# Fitting a Helical Minibinder to a DUF3224 Domain

A surface rich in methionine, proline and leucine poses a chemical problem: it offers nonpolar area to bury, but few side chains that can orient a partner through hydrogen bonds. The site considered here, formed from the strands and loops of a DUF3224 domain-containing protein from Eubacteriales, is such a surface.

Target sequence: MVDGKYSIVMQTPMGPVNGTLTLKTDGERLSGILEAMGGRHPFTGGTVRGDECTFTSVFQTPLGKIQLSVKGLIQGDAFRATARTQMGVITALGKRVHSGGQRKG

Starting minibinder, 88 residues: IAELVRRLKKIIRRTERFVDEGNLSGGDKRRARKLLRLIKKVVRDAEEVLRTDASAAERERARDDLILALAAAHHLLRKLKRAAAARS

This is the structural model for those sequences.
């Protein structure tokens, strides 16, 4: 199950960029929110097959729109992905965020 | 932040020289100069953050913007060098 919140690090040659990725599935459809670069970047229309997910997102940045094509793999709590951009490929690594024990809810 | 600004200014200067001196189409030069203007704005905004009592969130955003701008500037220079080589 890929649903959940992940703390991620996007590993670029210019330095690491931290973020949070929230994934939600509806059947084989994937949607979510990537929180990075000072903003929230929702997406829809991704797909999930087993432990593999794919999605496309468009980032609004001070330099204009940047399109990301992401292929990810979730194995247990670990998230690993590659993202293709107009400027090259970025590797991302992350872990599922645990909220600690059960809480009233 | 200051180190990233220094690095970004260096690649901006390198890229501007290449645009001015390179064997590039007018269209390539125009597109490069447009992107460089946006990159320079990122530098100015980061310098403002350094000069003021900016919040932690403002500093983190500036850092992330600088990282993006550095990546874009390096990518731009590589693209321009390839385009110029193809015209030789």
């Amino acid at each position: 199950m890929v649903d959940g919140k992940y703390s991620i690090v996007m590993q670029t040659p210019m330095g690491p960029v931290n973020g949070t990725l929230t994934l939600k599935t509806d059947g084989e459809r994937l949607s979510g929110i990537l929180e990075a670069m000072g903003g929230r970047h929702p997406f829809t229309g991704g797909t999930v097959r087993g432990d593999e997910c794919t999605f496309t997102s468009v980032f609004q940045t001070p330099l204009g729109k940047i399109q990301l094509s992401v292929k990810g793999l979730i194995q247990g709590d670990a998230f690993r992905a590659t993202a293709r951009t107009q400027m090259g490929v970025i590797t991302a690594l992350g872990k599922r965020v645990h909220s600690g024990g059960q809480r009233k809810g | 932040i200051a180190e990233l600004v220094r690095r970004l200014k260096k690649i901006i200067r390198r890229t501007e020289r290449f645009v001015d001196e390179g064997n590039l189409s007018g269209g390539d030069k125009r597109r490069a100069r447009k992107l460089l203007r946006l990159i320079k704005k990122v530098v100015r905004d980061a310098e403002e953050v350094l000069r003021t009592d900016a919040s932690a969130a403002e500093r983190e955003r500036a850092r992330d913007d600088l990282i993006l701008a550095l990546a874009a500037a390096h990518h731009l220079l590589r693209k321009l060098k390839r385009a110029a080589a193809a015209r030789s």

All structures and outcomes here are computational predictions, untested by experiment. The binder meets the site with helices 2 and 3. Each variant is built on the template, meaning the best design so far, and its substitutions carry forward only if it becomes the new template. Target residues are always labelled as such; all others belong to the binder.

## Variant 1

His74→Tyr and His75→Asp alter helix 3. His74 rests on target Met14, while His75 contacts target Met87 and hydrogen-bonds to the backbone of target Gln86.

For this pair, the predicted binding verdict is unfavorable. No reliable binding geometry emerges. Aspartate may be unable to replace histidine as a hydrogen-bond donor, but the tyrosine could also be responsible.

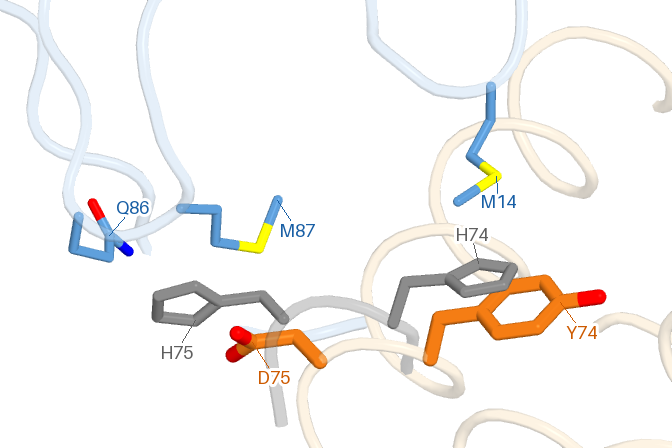
His74→Tyr and His75→Asp near target Met14, Gln86 and Met87, with old side chains gray, new ones orange and target residues blue. Here and below, any dashes link polar atoms that lie close in one sampled model; only those that persist from model to model count as bonds in the text.

## Variant 2

Arg63→Asn and Leu70→Val shorten two helix 3 side chains. Arg63 hydrogen-bonds to the backbone of target Pro16, and Leu70 lies against target Met14.

In silico, affinity declines sharply relative to the template. The binder cannot be placed with certainty. One possible cause is valine, which has less reach than leucine and suits a helix less well.

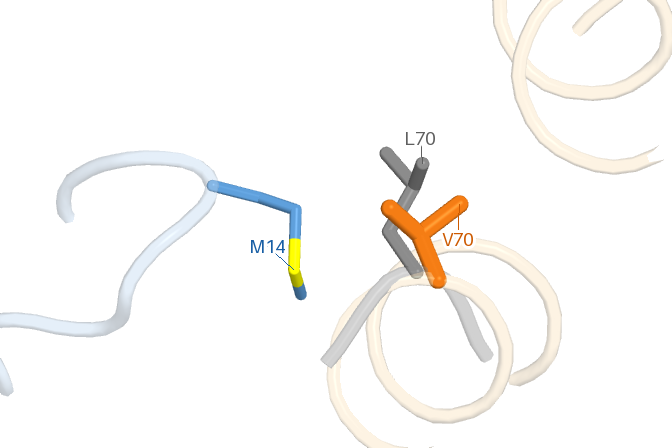
Leu70→Val beside target Met14.

## Variant 3

Leu38→Tyr changes a helix 2 residue resting on target Leu63. Ala71→Ser changes a helix 3 residue that grazes target Met14 and Met87.

If these substitutions were made, binding would probably be severely compromised. The modelled complex is too uncertain to interpret. Both introduce hydroxyl groups near nonpolar residues, where burial may be costly.

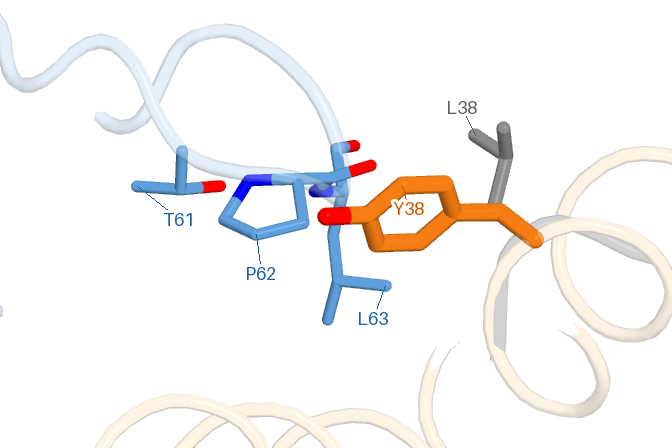
Leu38→Tyr, superimposed on the template's pose, near target Thr61, Pro62 and Leu63.

## Variant 4

This variant combines Leu38→Lys, Asp65→Phe and Leu77→His. Leu38 contacts target Leu63. On helix 3, Asp65 meets target Pro62, and Leu77 has no consistent partner on the target.

In this model, the substitutions appear to leave the binder better at binding, and the variant becomes the template. Phe65 spans target Met37 and Pro62, Lys38 still meets target Leu63, and His77 remains unengaged. Arg61 gains contact with target Gly38, while Ile39 leaves target Leu63 and His75 loses its hydrogen bond. Replacing a carboxylate with a ring against nonpolar side chains plausibly helps, although that change is not tested alone.

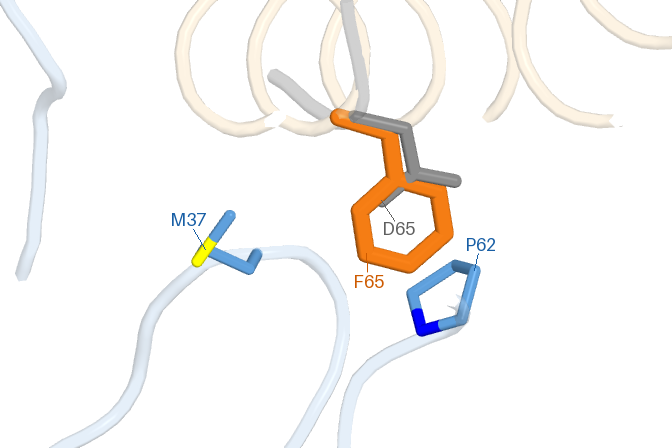
Asp65→Phe beside target Met37 and Pro62.

## Variant 5

Leu4→Val, Lys38→Phe and Phe65→Met involve all three helices. Leu4, on helix 1, brushes target Met14; Lys38 meets target Leu63; and Phe65 covers target Met37 and Pro62.

Against the template, this variant loses heavily on predicted affinity. Without a dependable pose the cause is unclear, though removing the ring at position 65 or crowding position 38 could contribute.

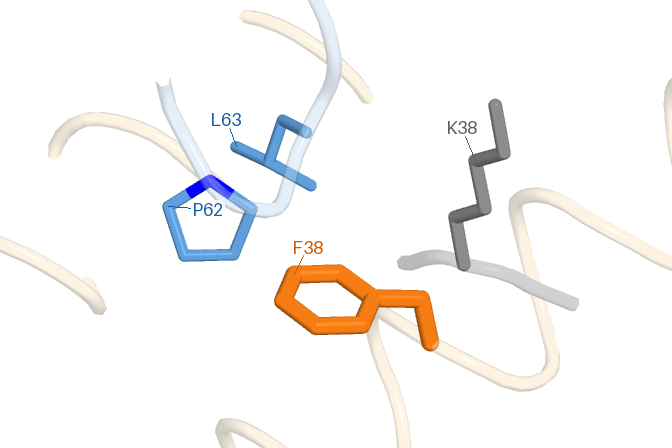
Lys38→Phe beside target Pro62 and Leu63.

## Variant 6

Asp64→Tyr replaces a helix 3 residue seated against target Val17 and Met37.

In essence, this substitution pushes predicted binding steeply downward. No trustworthy arrangement of the complex remains. The position probably lacks room for a ring, so nonpolar neighbors do not automatically call for a larger, more hydrophobic residue.

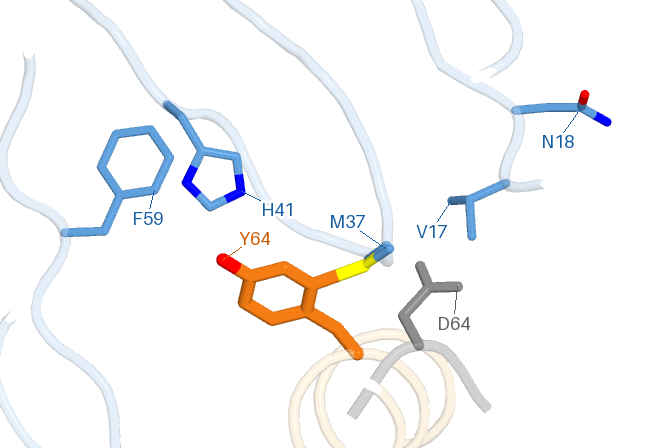
Asp64→Tyr among target Val17, Asn18, Met37, His41 and Phe59.

## Variant 7

Val42→Trp and His74→Trp introduce two indole rings. Val42, on helix 2, touches target Pro62, and His74 touches target Met14.

The computed binding verdict on these substitutions is strongly unfavorable. The binder's placement becomes uncertain, perhaps because one or both rings are too large to let the helices settle.

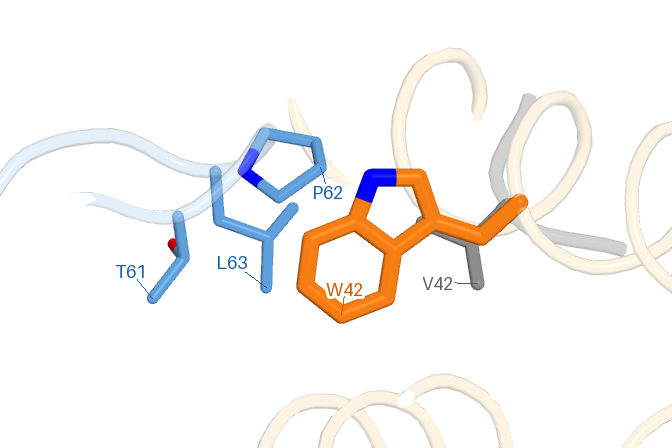
Val42→Trp near target Thr61, Pro62 and Leu63.

## Variant 8

Leu35→Phe enlarges a helix 2 residue that only just reaches target Leu63.

In silico, affinity is on par with the template, which is retained. Phe35 makes fuller contact with target Leu63, but this apparently adds little net stabilization.

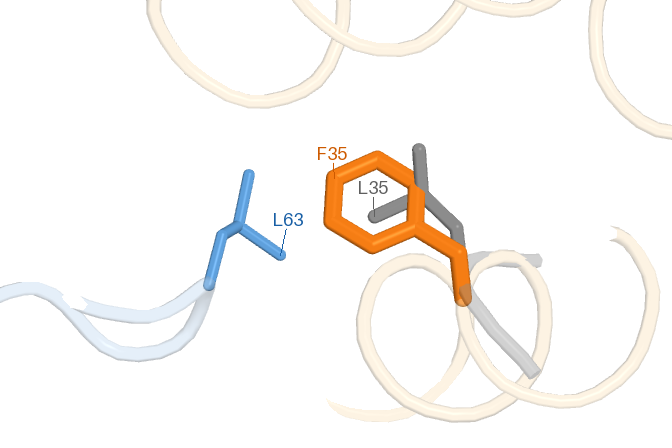
Leu35→Phe beside target Leu63.

## Variant 9

Lys38→His, Arg61→Tyr and Leu68→Arg come together. Lys38 contacts target Leu63. On helix 3, Arg61 meets target Gly38, and Leu68 sits among target Met37, Thr61, Leu63 and Ile66.

Were these changes made, binding would probably be greatly weakened. No convincing pose is found. Burying arginine's charge in the largely nonpolar surroundings of position 68 is a likely cause, though the other substitutions may contribute.

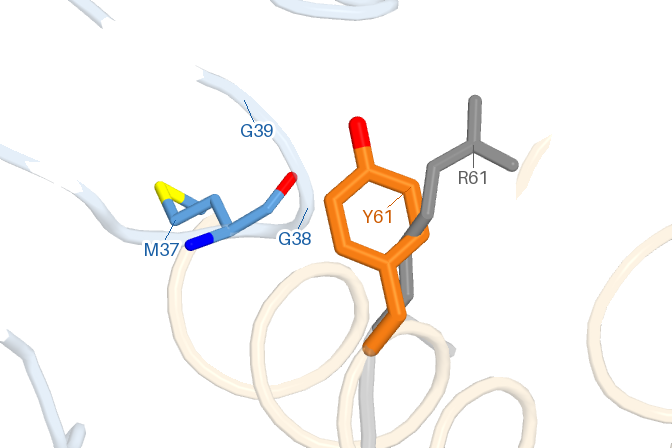
Arg61→Tyr, superimposed on the template's pose, near target Met37, Gly38 and Gly39.

## Variant 10

Leu4→Val and Ala72→Glu alter marginal contacts. Leu4 skims target Met14, and Ala72, on helix 3, lightly touches target Leu63 and Met87.

In this model, the pair appears to leave the binder worse at binding. Val4 has no lasting target contact, whereas Glu72 presses against target Leu63 and Met87. Val42 also reaches target Leu63, and Glu60 hydrogen-bonds to target Asn18. The cost of stripping water from the Glu72 carboxylate may outweigh these additions, or Val4 may loosen the helical bundle.

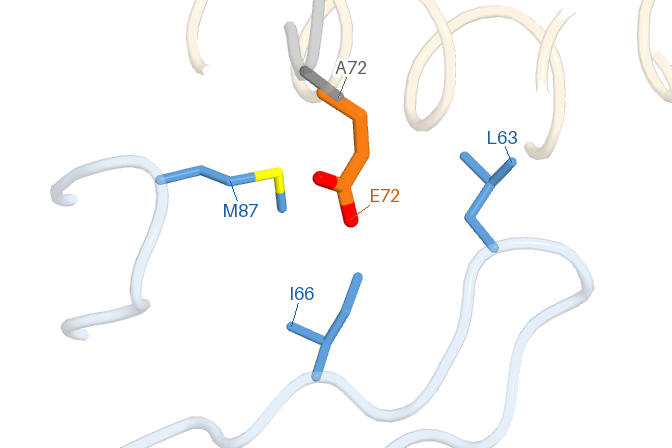
Ala72→Glu near target Leu63, Ile66 and Met87.

## Variant 11

Val42→Leu and Ala71→Trp enlarge a residue on each interface helix. Val42 rests on target Pro62, and Ala71 scarcely reaches target Met14.

Against the template, this variant wins by a wide margin on predicted affinity and becomes the new template. Trp71 nestles among target Thr12, Pro13, Met14, Met87, Gly88 and Ile90, and hydrogen-bonds to the backbone of target Met87. Leu42 covers target Pro62 and Leu63. Ile39 regains target Leu63, His75 recovers its bond to target Gln86, and Glu60 bonds to target Asn18, although Leu68 loses target Ile66.

The indole probably fills a hollow that alanine leaves empty, combining nonpolar burial with an orienting hydrogen bond. Its contribution cannot be separated from that of Leu42.

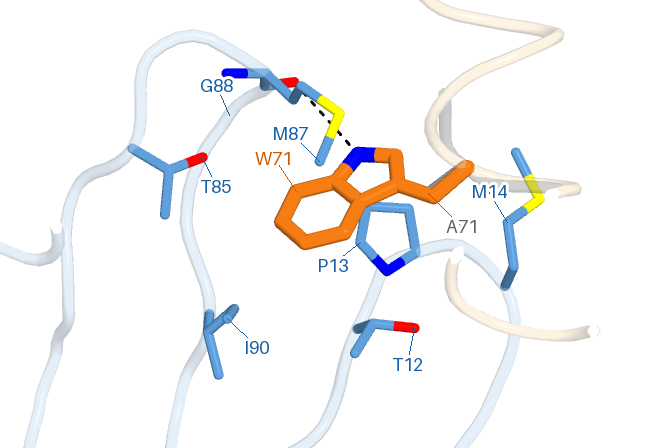
Ala71→Trp among target Thr12, Pro13, Met14, Thr85, Met87, Gly88 and Ile90.

## Variant 12

Ala69→Leu and Leu70→Val alter neighbors on helix 3. Ala69 grazes target Leu63, and Leu70 contacts target Met14.

Taken together, they push modelled binding far downward. Leu69 now meets target Leu63 and Val70 still touches target Met14, but Lys38 and Leu68 both lose target Leu63. The new leucine may displace better contacts, and valine may weaken the helix.

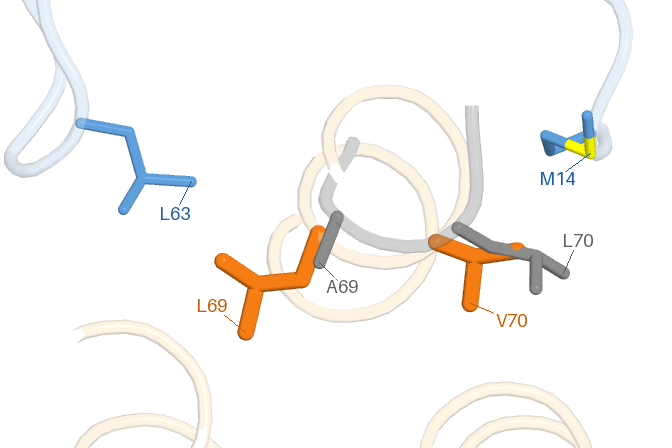
Ala69→Leu and Leu70→Val near target Met14 and Leu63.

## Variant 13

Arg63→Asn now appears alone. In this template, Arg63 makes only glancing contact with target Pro16.

For this substitution, the predicted binding verdict is neutral, and the template stands. Asn63 has no persistent target contact, while Leu68 regains target Ile66. Arginine seems dispensable here, which points to Leu70→Val as the liability in variant 2, although the templates differ.

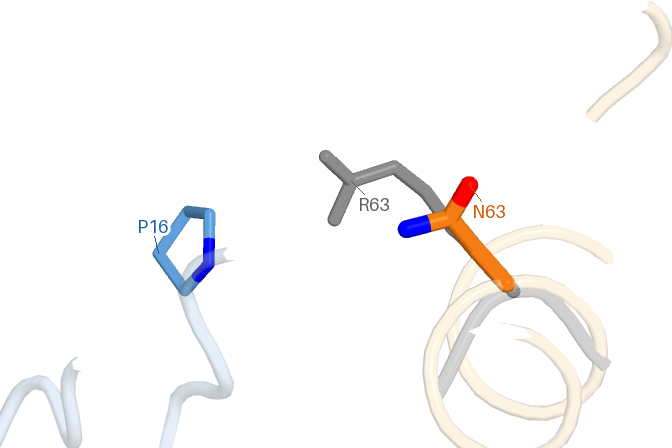
Arg63→Asn beside target Pro16.

## Variant 14

This variant carries Arg7→Phe, Ile39→Ala and Ile67→Val. Arg7, on helix 1, brushes target Met14, and Ile39, on helix 2, contacts target Leu63. Ile67, on helix 3, lies along target Thr12, Met14, Gly15 and Val17.

In silico, affinity declines relative to the template. Phe7 does not engage the target, Ala39 hardly reaches target Leu63, and Leu35 loses that residue. Val67 gives up target Thr12. Trimming the two isoleucines probably loosens the packing, though the individual effects are unknown.

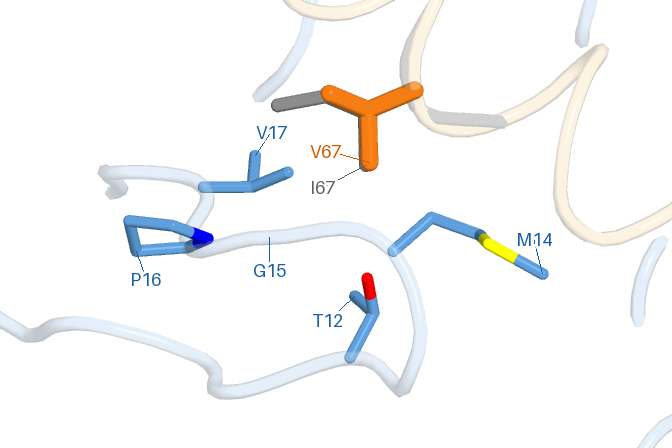
Ile67→Val near target Thr12, Met14, Gly15, Pro16 and Val17.

## Variant 15

Glu60→Tyr replaces the helix 3 residue that hydrogen-bonds to target Asn18.

If this substitution were made, binding would probably be compromised. Tyr60 finds no stable partner, suggesting that the lost hydrogen bond is useful and that a rigid ring cannot reproduce its geometry.

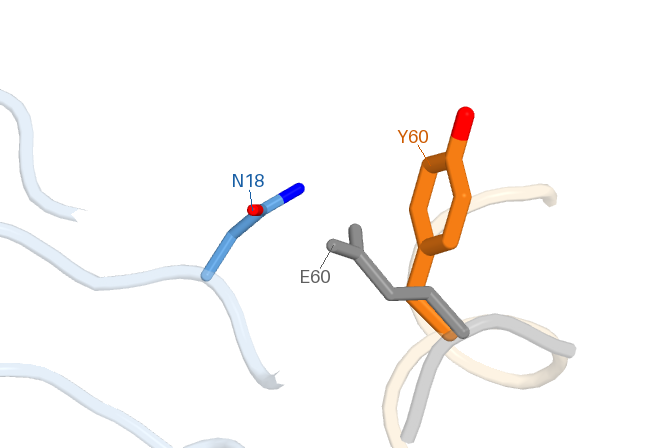
Glu60→Tyr beside target Asn18.

## Variant 16

Ile1→Met changes the N-terminal loop residue, which has no sustained contact with the target.

In this model, the substitution appears to leave the binder better at binding, and the variant becomes the template. Met1 does not engage the target either, so the contacts do not explain the result.

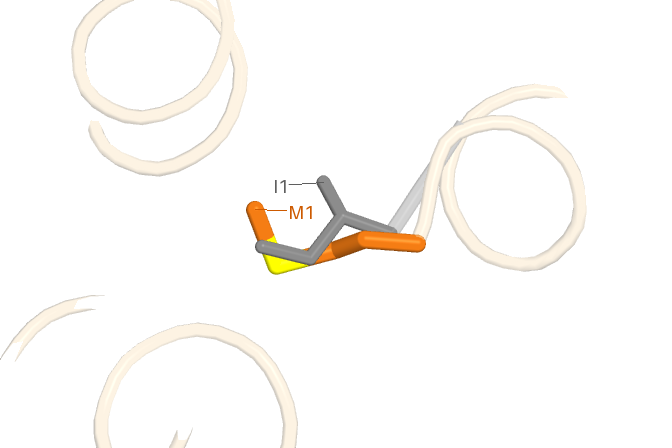
Ile1→Met, with no target residue close enough to be drawn.

## Variant 17

Lys38→Trp, Arg63→Tyr and Ala69→Val are combined. Lys38 rests on target Leu63, which Ala69 only skims. In this template, Arg63 hydrogen-bonds to the backbone of target Pro16.

Against the template, this variant loses substantially on computed affinity. Trp38 and Tyr63 merely graze those partners, and Val69 has no regular target contact. Phe65 loses target Met37, Ile67 loses target Gly15, and Leu68 loses target Leu63. Such scattered losses suggest that added bulk shifts helix 3 out of its seat.

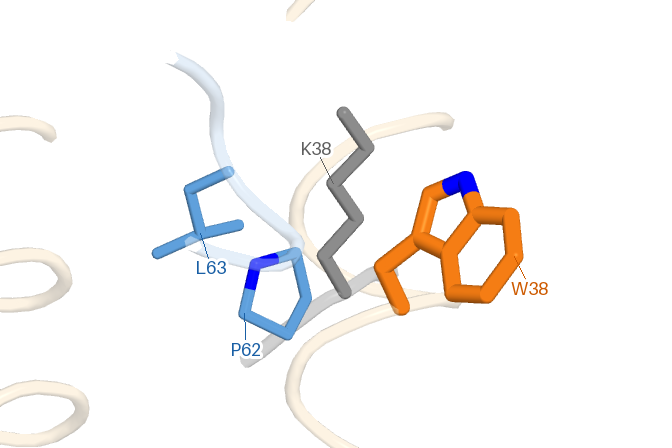
Lys38→Trp beside target Pro62 and Leu63.

## Variant 18

Phe65→Asn, Leu68→Arg and Arg78→Lys all fall on helix 3. Phe65 covers target Met37 and Pro62; Leu68 contacts target Met37, Thr61, Leu63 and Ile66; and Arg78 brushes target Met87.

In short, these substitutions push expected binding sharply downward, and the template is kept. No well-defined complex emerges. Putting polar and charged groups in place of two hydrophobic contacts is the likeliest explanation, consistent with variant 9.

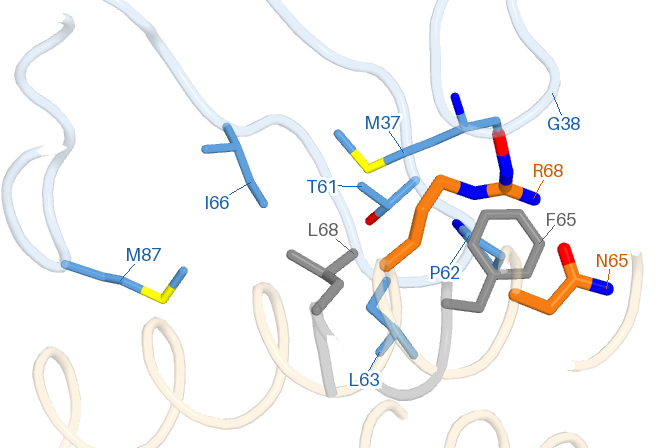
Phe65→Asn and Leu68→Arg near target Met37, Thr61, Pro62, Leu63 and Ile66.

## What this target wants from a binder

The best design is variant 16, which carries Ile1→Met, Leu38→Lys, Val42→Leu, Asp65→Phe, Ala71→Trp and Leu77→His. It is predicted to bind far better than the starting design, with a confidently modelled interface.

Final sequence: MAELVRRLKKIIRRTERFVDEGNLSGGDKRRARKLLRKIKKLVRDAEEVLRTDASAAERERARDFLILALWAAHHLHRKLKRAAAARS

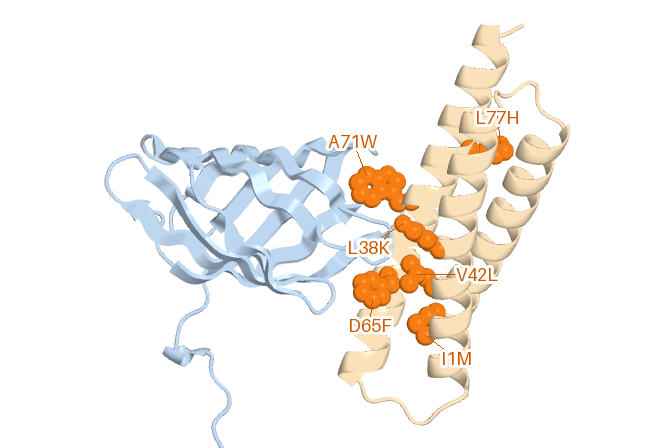
The final complex, with the target pale blue, the binder pale orange and side chains that differ from the start as orange spheres.

The predictions favor a hydrophobic face on helix 3. Trp71 fits between target Met14 and Met87, Phe65 covers target Met37 and Pro62, and aliphatic Ile67 and Leu68 fill the space between. Leu70 and His74 flank target Met14. From helix 2, Leu35, Ile39, Leu42 and the flexible Lys38 surround target Leu63. Hydrogen bonds run from Glu60 to target Asn18, and from Trp71 and His75 to the target backbone. Arg63 also bonds to the backbone, but appears replaceable.

The predictions disfavor tyrosine at positions 60 and 64, each tested alone. Less certainly, because the substitutions come in groups, they disfavor charge at 68, 72 or 75, rings at 38 or 42, larger residues at 69 or 74, and shorter ones at 39, 67 or 70. Overall, they favor adding nonpolar bulk only where the target has room for it, while preserving the snug contacts nearby.